Researcher: A phenylalanine on a strand of this DUF4431 domain-containing protein from Oxalobacteraceae offers its ring to a site dotted with acidic residues.

The target is: MRTVLKIASIALCSFSYMTVNAACLKYEPEEVTLAGKLHRETFPGSPNFESVADGDERETGFYLTLAQPICTQADSGSDRQAHESVREVQLVLSKEQYASLRPQLGQQLKLRGQLFSSFTGHHHADVLLRVDP

The starting nanobody is: EVQLVESGGGLVQPGGSLRLSCAASGFTFSYYNMSWVRQAPGKGLEWIGRISRMGTTEYNPSLKSLVTISRDNSKNTLYLQMNSLRAEDTATYYCARERPQSYDDGLSSLAYWGQGTTVTVSS

Computed backbone of the complex, before any changes:
């Protein structure tokens, strides 16, 4: 890009106003970076997604509690819903990514990937992040 | 088995505030998204908002400035804080549990309902 940001001597500090153009984040294929605390949660899975005690499988996954709440835009090419104040996202990870992230449970970190909205019972948060390889 | 019991309703003056509670039992509260719904006398059901099992809230745009939904999973309790109440906020207020496989907001996602608690806003 030929045009350079006119941010004066604070160019070295990525500040909240420069990174926050107020627009809500787009769903995939747009790349996003989210910052937050990594944690693990268990929810009921197949077949009914209602109760582990009543025989549903345990589904344990990793989640990011966001340092700052985000919002998402409705996707004009699909029925994915806008969400106004998202505080946690469910992470979609490969087996290798689970292994590499497991030691970082409880830590603050940044993850890059693509957002999508829930559409099955396996999706336990309203918004999910498919984390880049 | 599944029980949702609302409390905290009553008479309040215009401009006042009120906090409603919904006590949940018979299921694992932390697994479920929850909603508040109201019905004014002679009117249909009006969805107020929801809170996900993860704590994310969403509100009916027309009520967003007046209400706050919260939950305390350690107490199996859902809350509705209402401020700056008006006469048109007179209604029976219900809490409801969302279906586990629903991704919609609003009334169509709700499966189990409480008995309601009545709020009357009158000068």

Modeller: All structures and outcomes here are calculated, and only experiments could confirm them. Numbering runs sequentially along each chain, without an antibody scheme. Each variant is compared with the baseline, the best design so far.

Researcher: What does Pro100→Gln do in the binder's CDR3 loop?

Modeller: It is computed to be unfavorable. Proline rests against target Phe49 and Glu50, whereas the variant has no reliable placement. Proline's rigidity may help shape the loop.

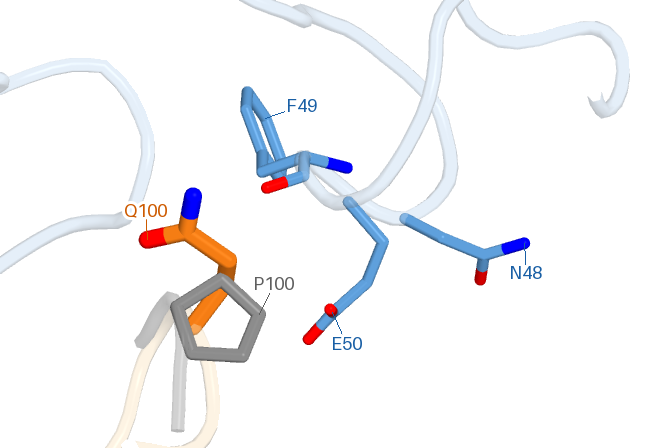
Pro100→Gln, with the old side chain gray, the new one orange, and target Asn48, Phe49 and Glu50 blue. In every panel, a dashed line is a polar contact in that particular model; the description keeps to bonds found in a majority of the models.

Researcher: And Glu58→Asn in CDR2?

Modeller: That comes out ahead in the prediction and becomes the baseline. Asparagine keeps the hydrogen bond to target His83 and adds one to Ala82's backbone. Removing a negative charge near target Asp126 probably also relieves repulsion.

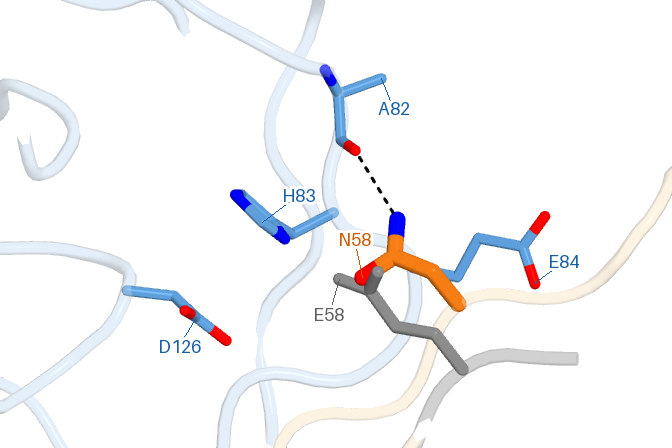
Glu58→Asn beside target Ala82, His83, Glu84 and Asp126.

Researcher: What about Arg53→Tyr in CDR2?

Modeller: The calculation strongly disfavors it. Arginine lies against target Phe43 and His124, hydrogen-bonding to the latter's backbone. The variant's pose is uncertain; a stiff ring may be unable to combine those roles.

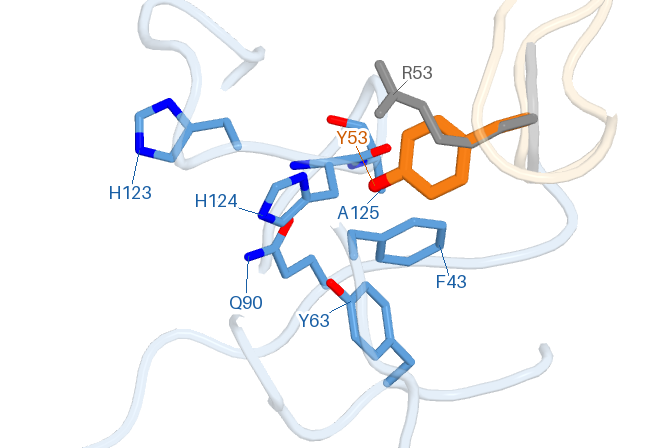
Arg53→Tyr overlaid on the baseline pose, near target Phe43, Tyr63 and His124.

Researcher: How does Pro100→Arg fare?

Modeller: It is predicted to be very damaging. No dependable arrangement replaces proline's packing on target Phe49 and Glu50, suggesting that shape matters more here than an opposite charge.

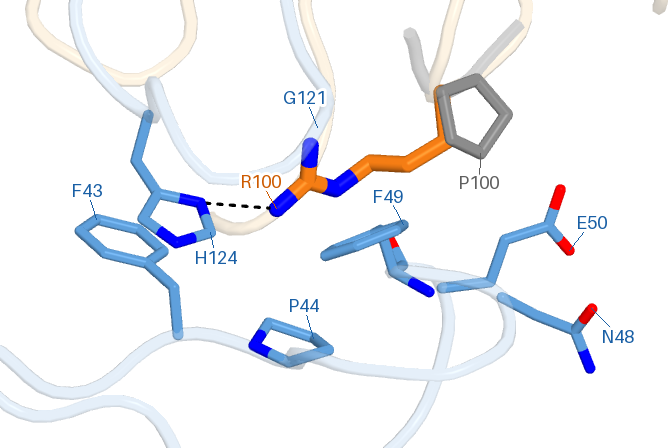
Pro100→Arg near target Asn48, Phe49 and Glu50.

Researcher: And Tyr31→Phe in CDR1?

Modeller: This variant is predicted to bind more weakly. Both rings sit against target Phe43 and Pro44, so the contacts don't explain the cost of losing the hydroxyl.

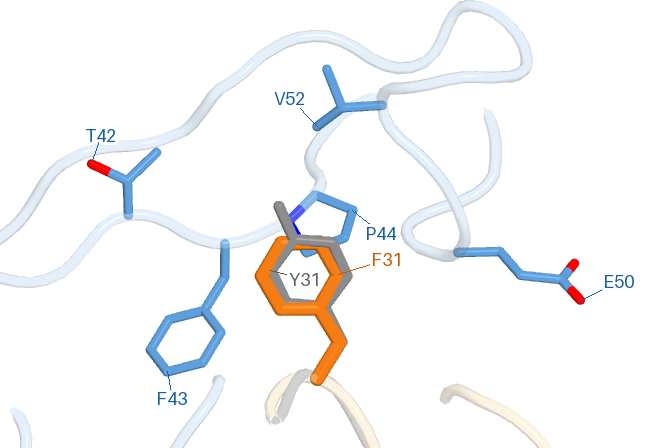
Tyr31→Phe beside target Phe43 and Pro44.

Researcher: What happens with Tyr103→Leu in CDR3?

Modeller: It comes out behind in the prediction. Tyrosine covers target Ser118, Phe119 and Thr120 and hydrogen-bonds to the backbone of Thr120 and Gly121. Leucine, shorter and nonpolar, retains only the Phe119 contact.

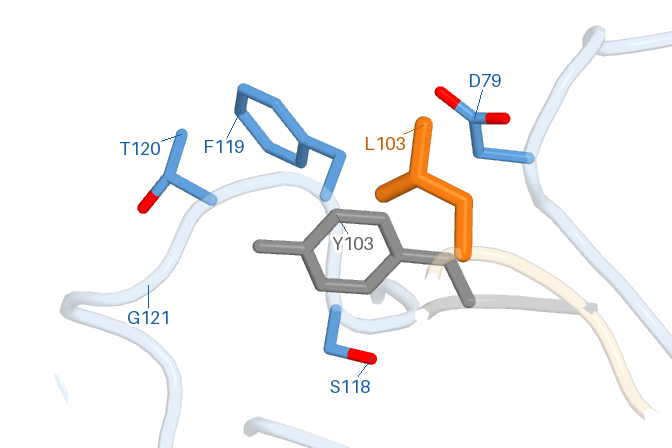
Tyr103→Leu beside the target loop from Ser118 to Gly121.

Researcher: And Tyr31→Asn?

Modeller: That is computed to be highly unfavorable, with no trustworthy pose. A small amide probably cannot replace the ring's broad contact with target Phe43 and Pro44.

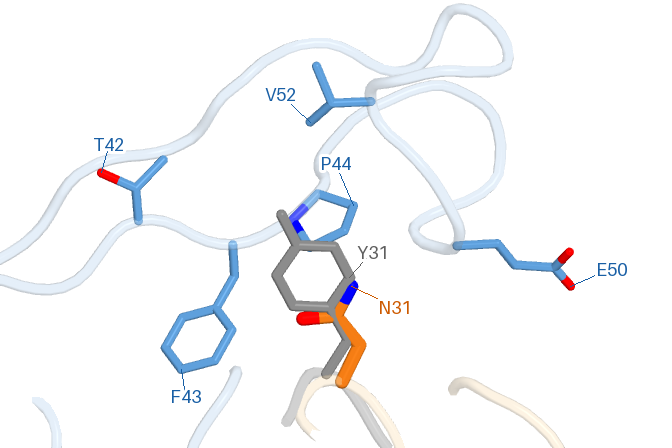
Tyr31→Asn near target Thr42, Phe43 and Pro44.

Researcher: What about Ser30→Arg in CDR1?

Modeller: The calculation favors it, so it joins Asn58 in the baseline. Serine only grazes target Phe43. The longer, positive arginine forms a salt bridge with target Glu41 and a hydrogen bond to Thr42's backbone.

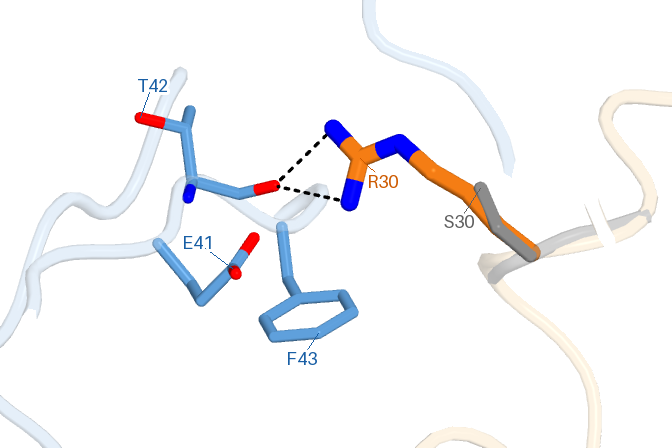
Ser30→Arg beside target Glu41, Thr42 and Phe43.

Researcher: How do Met54→Val and Thr56→Glu fare together in CDR2?

Modeller: They fall far behind in the prediction, without a settled pose. Methionine nestles among target Phe43, Tyr63, Glu88 and Ala125, while threonine meets His83 and Asp126. Valine may be too short, or glutamate may repel Asp126; the pair doesn't separate these.

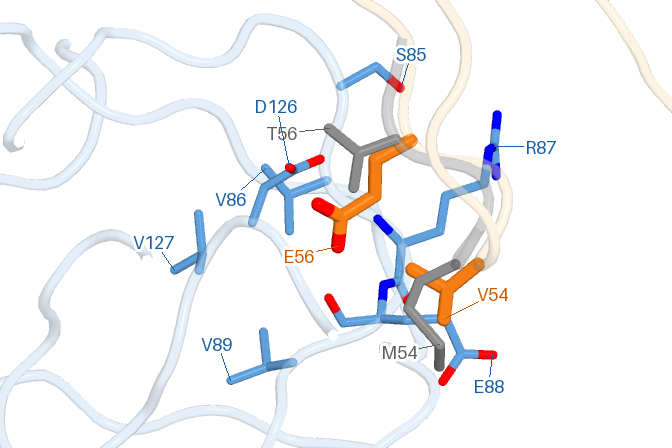
Met54→Val and Thr56→Glu overlaid on the baseline pose, near target Val86, Glu88 and Asp126.

Researcher: And Tyr103→Arg?

Modeller: Weaker binding is predicted. Arginine merely brushes target Gln81, Ser118 and Phe119, losing tyrosine's hydrogen bonds to the loop backbone. As with leucine, the combination of ring and hydroxyl seems to be missed.

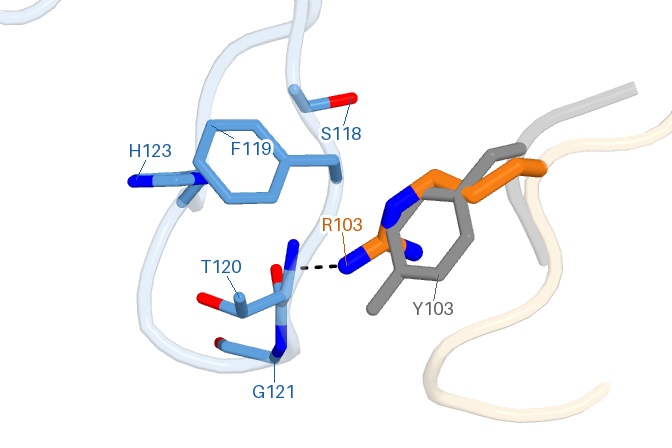
Tyr103→Arg near target Ser118, Phe119, Thr120 and Gly121.

Researcher: What about Thr57→Leu with Tyr59→His in CDR2?

Modeller: This variant is predicted to bind much more tightly, and both mutations enter the baseline. The old residues hardly reach the target strand at Glu84 and Ser85. Now binder Leu57 pairs backbone to backbone with both and leans on Ser85, while binder His59 packs against Glu84 and hydrogen-bonds to it through backbone and side chain. Binder Thr56 also gains a hydrogen bond to target Asp126, though binder Arg53 loses its packing on target His124. Strand pairing plausibly explains the gain, but neither mutation alone can be credited.

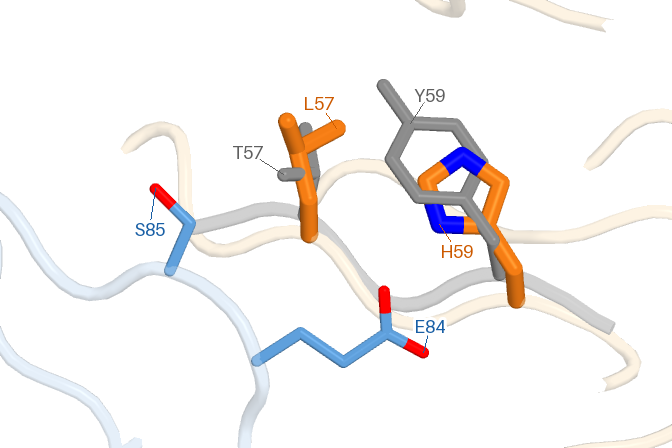
Thr57→Leu and Tyr59→His beside target Glu84 and Ser85.

Researcher: And Tyr31→Ile?

Modeller: It is disfavored by the calculation. Isoleucine still touches target Phe43 and Pro44, and binder Arg53 even gains contact with target His124, leaving the loss unexplained. Across the replacements here, hydrophobic bulk seems only a partial substitute for tyrosine.

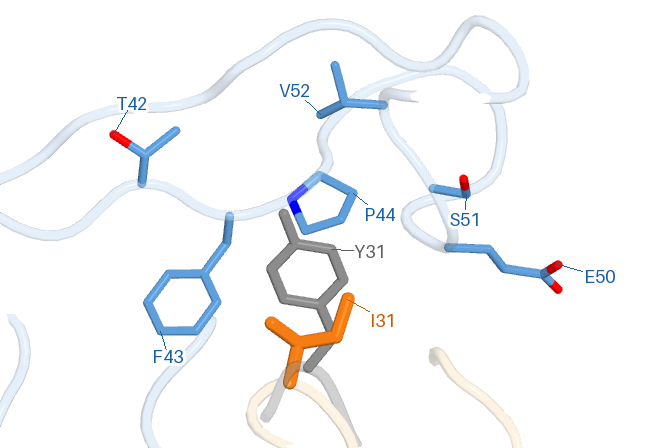
Tyr31→Ile near target Phe43, Pro44 and Val52.

Researcher: What do Met54→Arg and Asn58→Tyr do together?

Modeller: They are predicted to be severely damaging, and the binder cannot be placed with confidence. Arginine puts charge into methionine's largely hydrophobic niche. Tyrosine may disrupt asparagine's hydrogen bonds to target His83 and the backbone of Ala82 and Glu84. Either could be responsible.

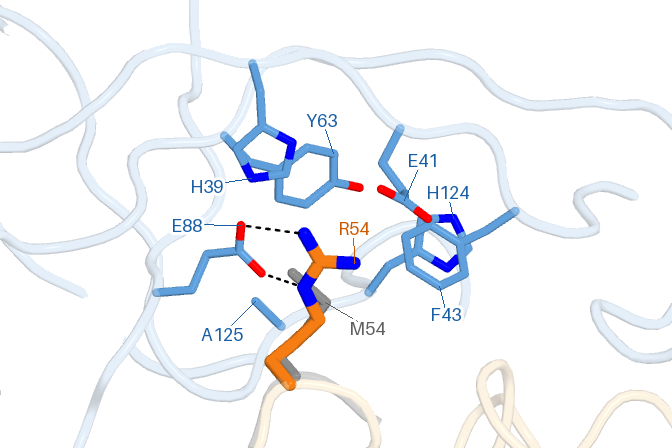
Met54→Arg among target Phe43, Tyr63, Glu88 and Ala125.

Researcher: And Tyr32→Phe in CDR1 with Arg50→Asn in CDR2?

Modeller: Much weaker binding is predicted. Phenylalanine touches target Glu50 but loses tyrosine's hydrogen bond to its backbone. Asparagine gives up arginine's salt bridge to target Asp126 and finds no lasting partner. A new bridge from binder Arg97 to target Glu50 apparently cannot compensate, and each mutation's share is unknown.

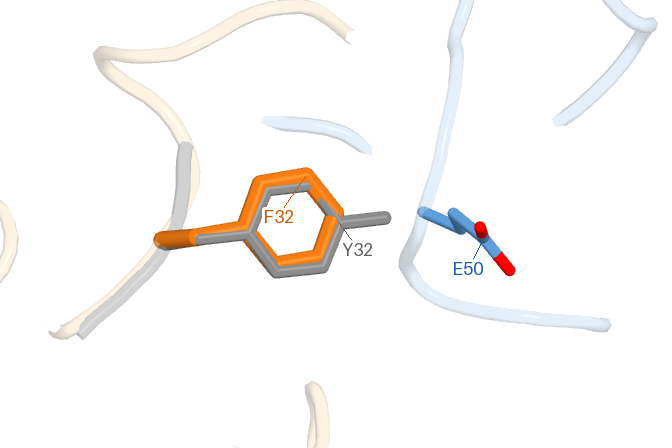
Tyr32→Phe beside target Glu50.

Researcher: What about Arg53→His with Asn58→Tyr?

Modeller: The pair is computed to be strongly unfavorable and yields no convincing pose. Histidine may fall short of target His124's backbone, and tyrosine may not fit where asparagine bonds around target His83. Neither effect is isolated.

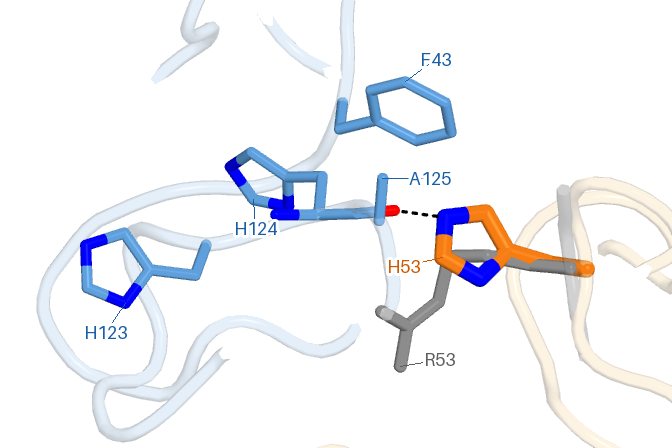
Arg53→His near target Phe43, His123, His124 and Ala125.

Researcher: Which design is best overall?

Modeller: The one carrying Ser30→Arg, Thr57→Leu, Glu58→Asn and Tyr59→His. It comes out far ahead of the start in the prediction, with a confidently modelled interface.

Its sequence is: EVQLVESGGGLVQPGGSLRLSCAASGFTFRYYNMSWVRQAPGKGLEWIGRISRMGTLNHNPSLKSLVTISRDNSKNTLYLQMNSLRAEDTATYYCARERPQSYDDGLSSLAYWGQGTTVTVSS

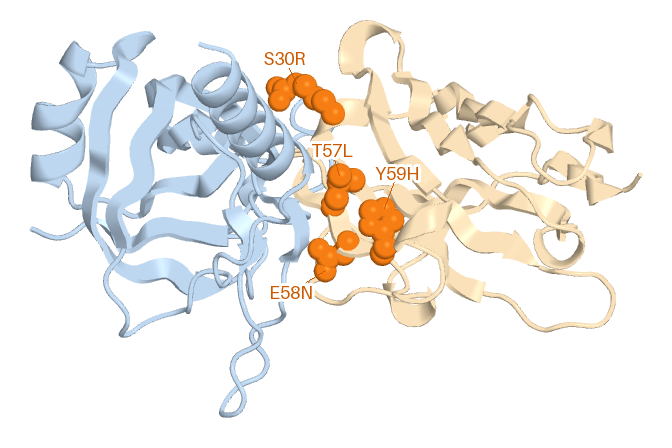
The final complex, with the target pale blue, the binder pale orange and side chains that differ from the start as orange spheres.

Researcher: So what does this target want from a binder?

Modeller: The predictions favor positive partners for its acids: binder Arg30 for target Glu41, binder Arg50 for target Asp126, and framework Lys64 for target Glu84. They favor a neutral hydrogen-bonding asparagine at binder position 58, with Leu57 and His59 lying along the target strand.

Around target Phe43, they prefer the binder's aromatic Tyr31 and long Arg53. In CDR3, they favor rigid Pro100 and Tyr103, which both packs and hydrogen-bonds. Binder Tyr32, Arg50, Met54 and Thr56 look worth keeping, though their mutations come only in pairs. The calculations argue against negative charge near target Asp126, and against giving up side chains that hydrogen-bond to the target's backbone.